Refining a minibinder against a DNA polymerase

The target is DNA-directed DNA polymerase from Candidatus Thermokryptus mobilis.

Target sequence: MILTMLTRYFTMLWKLYELKKVESDPKKLANSLQISQYHIKEYLYHLSKFKEAEIKNAFKYLIEADELIKTSPVDEKVVLSQMIYKIIAGGV

Starting binder: MSPKEILKIMKILLIAAEPFAIKQAKKNGGSAEDAVEFLKKQLKKLDGDPEDDEEEYEEAIKNA

Backbone model:
Amino acid sequence: MILTMLTRYFTMLWKLYELKKVESDPKKLANSLQISQYHIKEYLYHLSKFKEAEIKNAFKYLIEADELIKTSPVDEKVVLSQMIYKIIAGGV
Amino acid sequence: MSPKEILKIMKILLIAAEPFAIKQAKKNGGSAEDAVEFLKKQLKKLDGDPEDDEEEYEEAIKNA
């Protein structure tokens, strides 16, 4: 389910954002968060693309999209595409 | 479920959001062209690959 995967992704970015304040070694970051050493480089690169506020606001939009899908006869793809736009544009 | 695959899904969804982006731009006094240019900029921002852009990756992980 795409919404669940996106929630885990932004949760991981947020955890990395917080842990990077006290740990700079990618190997230690990966071990602490149980991220594959194979994926930690990509997560850190992705983290660099977002400001703190954008990551925080992503959770607001994820919750709103989840509620809309559960409570309304909506096209899930349309809801998710608008959600992603808000995440990306809302933090500008 | 790799971070690269998630980013690819986000790019697909962002492309699909073009009609919404145009609508939002027009509400704010902008044009469809403004919305398309904004989306192109955001897609480019999401595009990088640390293996293909080692210099930018190394700069990013050094952290300011």

All structures and binding effects here are predicted by computation, not measured in a laboratory.

Round 1. The starting binder is the template, the best design so far. Its L7 touches target H46, and its F20 lies against target Q82, Y85 and K86. What do L7S and F20H do?

Prediction: The pair comes out far behind, with no reliable binding pose. Both changes replace nonpolar side chains with smaller, polar ones, probably weakening the packing.

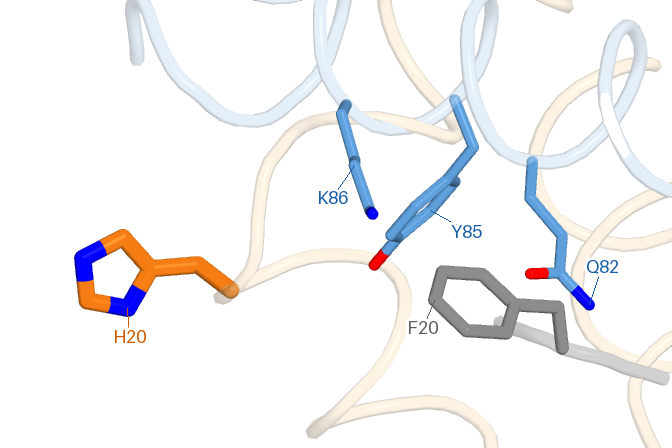
F20H overlaid on the template's pose, with the old side chain gray, the new one orange and target Q82, Y85 and K86 blue. These views use one predicted model apiece and draw its polar contacts as dashes; a bond that most other predictions lack is treated as absent in the text.

Round 2. Binder A17 touches target S81, while binder F38 meets target Y85 and A89. How do A17L and F38R fare?

Prediction: Binding is predicted to diminish sharply, and no convincing complex forms. Leucine may crowd a tight spot, or arginine may bring charge into a nonpolar contact.

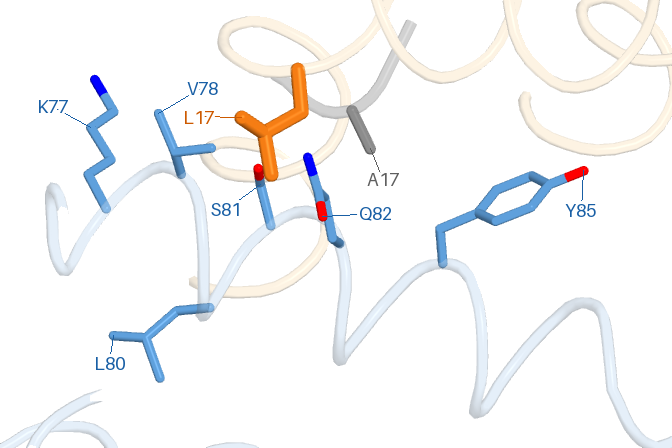
A17L overlaid on the template's pose, near target K77, S81, Q82 and Y85.

Round 3. Binder A16 grazes target K77 and S81, and binder Y57 rests on target K41 and Y45. What follows from A16E and Y57F?

Prediction: The variant comes out about level, so the template stays. E16 forms a salt bridge with target K77, and F57 keeps the tyrosine's partners. An exposed salt bridge may gain little over contact with water.

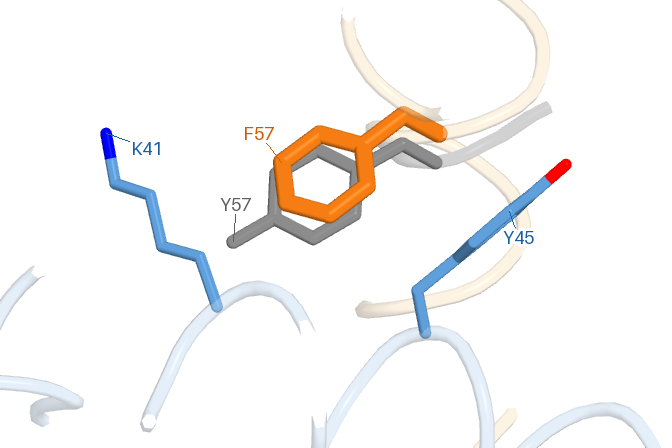
Y57F beside target K41 and Y45.

Round 4. Binder F20 contacts target Q82, Y85 and K86, whereas binder A35 has no lasting target contact. What about F20Y with A35G?

Prediction: This pair comes out ahead and becomes the template. Y20 keeps the same partners, G35 stays off the target, and binder A17 now reaches target Y85, though binder Q42 leaves target I88. A hydroxyl may suit the ring's partly polar surroundings, but either change could be responsible.

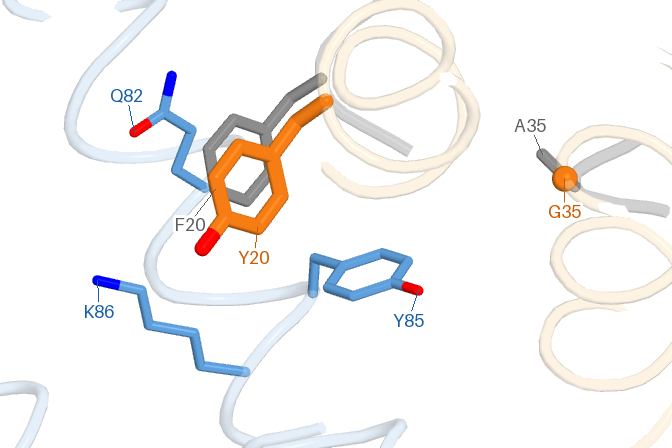
F20Y and A35G, with target Q82, Y85 and K86.

Round 5. Binder Q42 now touches target A89. How does Q42L compare?

Prediction: Binding is predicted to stay about the same, and the change is not kept. L42 meets target Y85, I88 and A89, a seemingly good nonpolar match, but wider contact alone brings no clear gain.

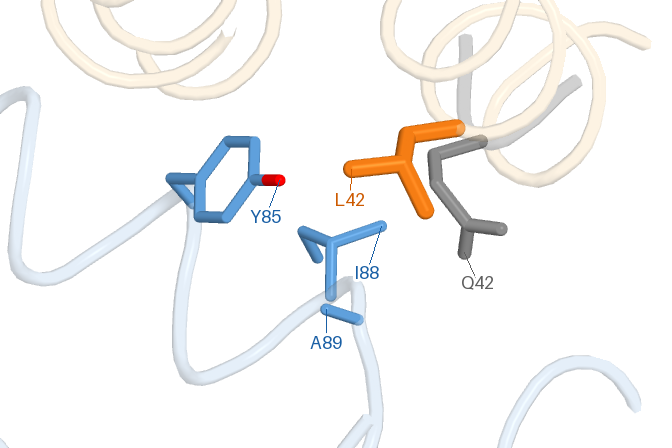
Q42L with target Y85, I88 and A89.

Round 6. Binder K11 has no persistent target contact, and binder Q42 still touches target A89. What if K11R accompanies Q42L?

Prediction: Together they are predicted to boost binding, and both enter the template. L42 again covers target Y85, I88 and A89, while binder K45 gains target F50 and I88. Comparison with round 5 suggests that K11R tips the balance, perhaps indirectly, since R11 makes no regular target contact.

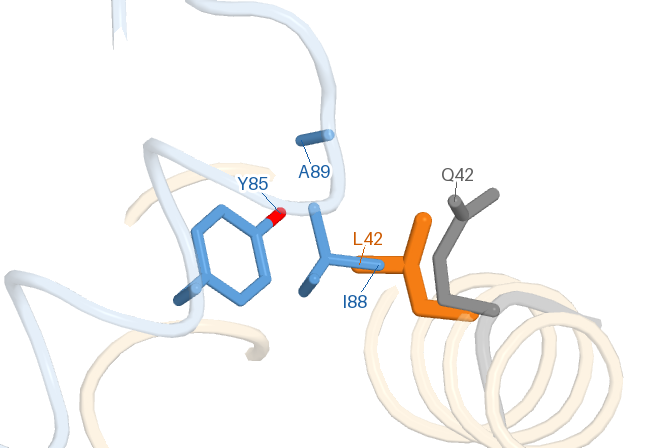
Q42L among target Y85, I88 and A89.

Round 7. Binder L46 sits against target I88, and binder K62 holds no target contact. What is the effect of L46F and K62E?

Prediction: The variant comes out behind. F46 still touches target I88 and E62 stays unengaged, but binder K45 loses target F50 and I88. The larger ring may displace its neighbor, although the charge reversal could also matter.

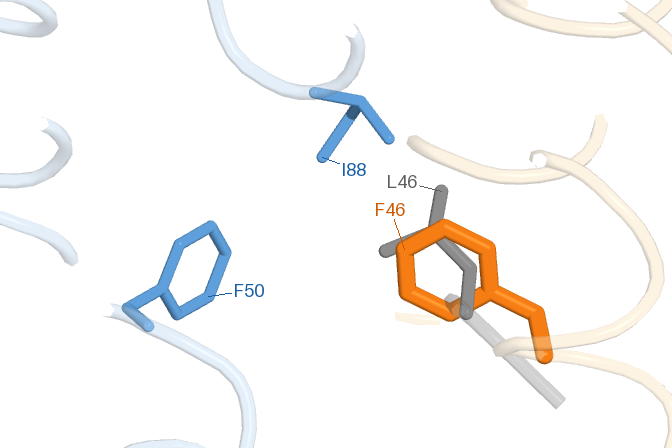
L46F near target F50 and I88.

Round 8. Binder A21 touches target Y85. Binder K45 contacts target F50 and I88, hydrogen-bonds through its backbone to target K49, and forms a salt bridge with target E54. Where do A21L and K45D lead?

Prediction: They come out far behind, without a dependable pose. Aspartate would face target E54 with a like charge and lacks lysine's long carbon chain. Leucine may also crowd target Y85.

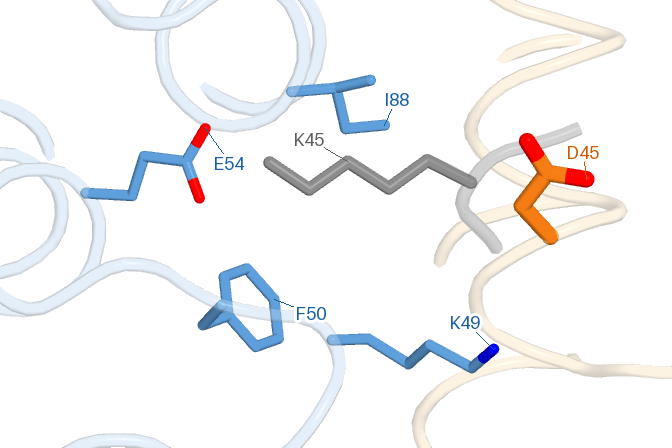
K45D with target K49, F50, E54 and I88.

Round 9. Binder L7 meets target H46, and binder A17 meets target S81 and Y85. How does the template respond to L7Y and A17I?

Prediction: A steep drop in binding is predicted, with no trustworthy placement on the target. As in round 2, position 17 may lack room, though the bulkier Y7 could share the blame.

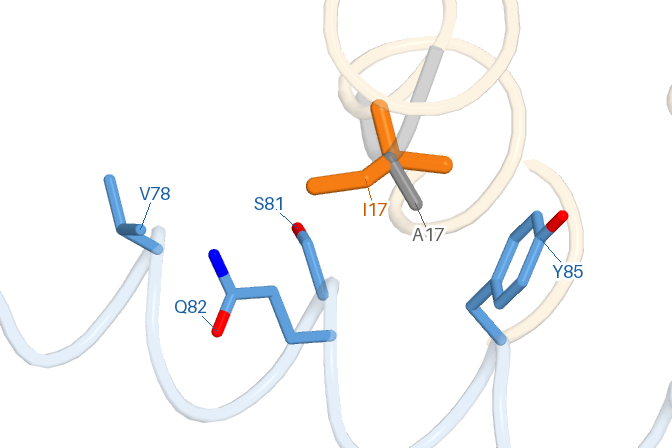
A17I with target V78, S81, Q82 and Y85.

Round 10. Binder A16 only brushes target K77 and S81, while binder Y20 spans target Q82, Y85 and K86. What comes of A16Y and Y20T?

Prediction: The pair is predicted to diminish binding. Y16 rests on target K77, but T20 retains only target Y85, which binder Q24 no longer touches. Threonine is probably too short to replace the ring.

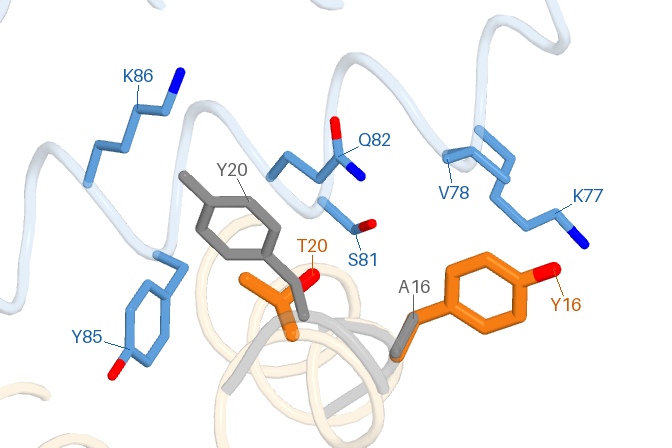
Y20T and A16Y, with target K77, S81, Q82, Y85 and K86.

Round 11. Binder A17 lies against target S81 and Y85. What does A17E do alone?

Prediction: It comes out far behind. E17 adds target Q82, but binder Y20 loses target Q82 and K86, and binder Q24 loses target Y85. Since nonpolar replacements also appear in variants that fall far behind, size is the likeliest shared problem.

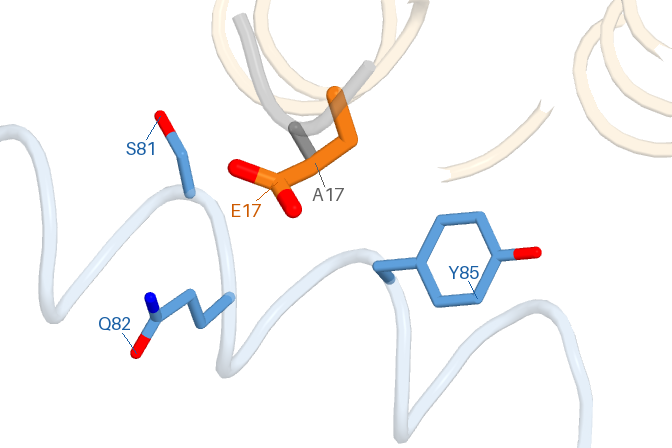
A17E beside target S81, Q82 and Y85.

Round 12. Binder K4 touches target E42, and binder L42 covers target Y85, I88 and A89. How do K4Y and L42F perform?

Prediction: They are predicted to diminish binding greatly. The binder shifts, Y4 loses hold of the target, and F42 meets target F50 and I88. Binder M10 leaves target L6, F10 and I84. The ring at 42 may pry the surfaces apart, and losing the positive charge near target E42 may contribute.

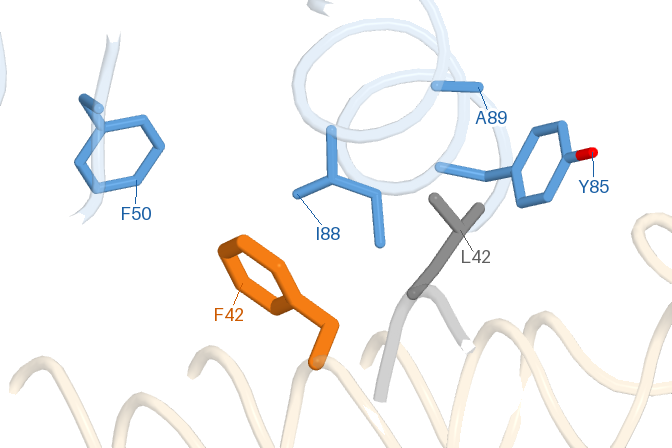
L42F with target F50, Y85, I88 and A89.

Round 13. Binder L13 contacts target L80, S81 and I84, while binder L42 contacts target Y85, I88 and A89. What happens with L13M and L42K?

Prediction: This design comes out behind. M13 trades target S81 for target I2 and L6, and K42 keeps only target A89. A charge probably suits that nonpolar patch poorly, but methionine's own effect is unresolved.

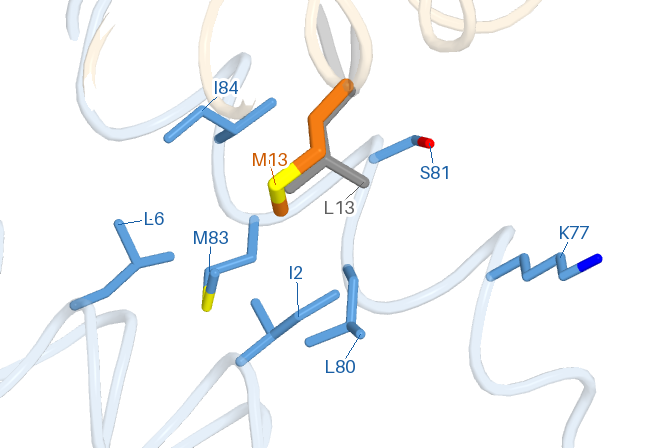
L13M amid target I2, L6, L80, S81 and I84.

Round 14. Binder Y20 rests on target Q82, Y85 and K86, and binder Y57 now has no stable target contact. What do Y20N and Y57F yield?

Prediction: The result falls far behind the template. F57 reaches target K41 and Y45, but N20 holds only target Q82. Y57F was tolerated alongside A16E, so losing the ring at 20 is the likelier cause.

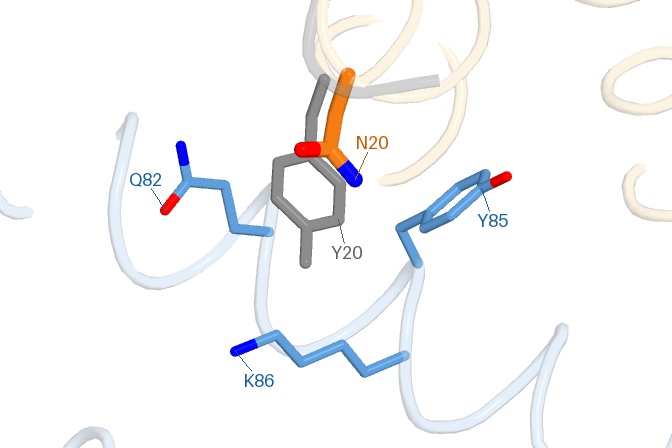
Y20N with target Q82, Y85 and K86.

Round 15. Binder P3 nestles against target H39, E42 and Y43, while binder Y57 remains unengaged. How do P3T and Y57N turn out?

Prediction: Predicted binding diminishes markedly. T3 hydrogen-bonds to target E42 but loses target H39, N57 stays off the target, and the pose moves. Proline's rigidity may position the start of the first helix, or Y57 may support the binder's fold.

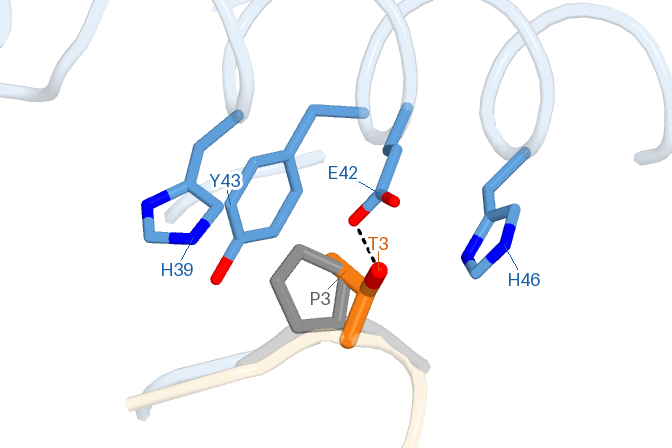
P3T near target H39, E42, Y43 and H46.

Round 16. Binder E18 makes no sustained contact with the target. What does E18I do?

Prediction: It comes out far ahead and becomes the template. I18 also stays off the target, but binder F38 and L42 now reach target V92, and binder K45 gains a hydrogen bond to the backbone of target K49. Isoleucine may improve packing within the binder, though the contacts do not establish why the gain is so large.

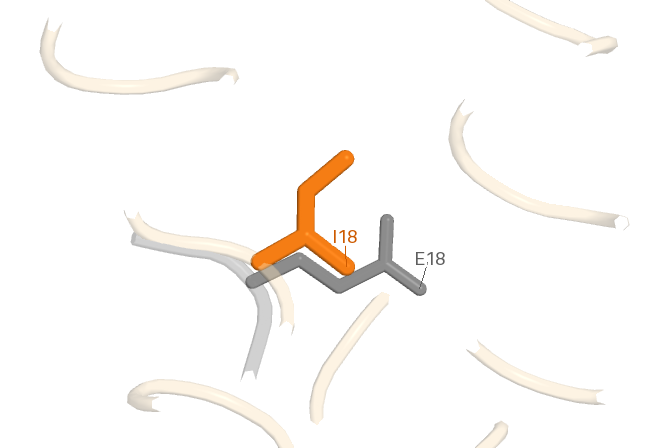
E18I, with no target residue close enough to be drawn.

The best design carries K11R, E18I, F20Y, A35G and Q42L, and comes out far ahead of the start in the prediction.

Its sequence: MSPKEILKIMRILLIAAIPYAIKQAKKNGGSAEDGVEFLKKLLKKLDGDPEDDEEEYEEAIKNA

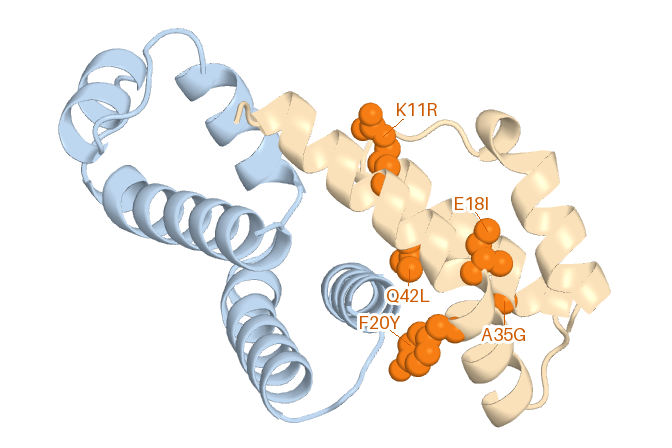
The final complex, with the target pale blue, the binder pale orange and the changed side chains as orange spheres.

The predictions favor nonpolar binder residues against the target helix bearing S81, I84, Y85 and I88: M10, L13 and L14, with F38, L42 and L46 from the second helix. Around target Y85, they favor a small alanine at binder position 17, probably at 21 too, and tyrosine or phenylalanine at 20. At the edges, they favor keeping binder P3 by target H39, L7 by target H46, and lysines at 4 and 45 facing target E42 and E54, although these were only changed in pairs.

Within the binder, they favor isoleucine at 18 and, alongside L42, arginine at 11. They weigh against enlarging position 17 and, less certainly, against smaller polar residues at 20, rings at 42 or 46, lysine at 42 and a negative charge at 45.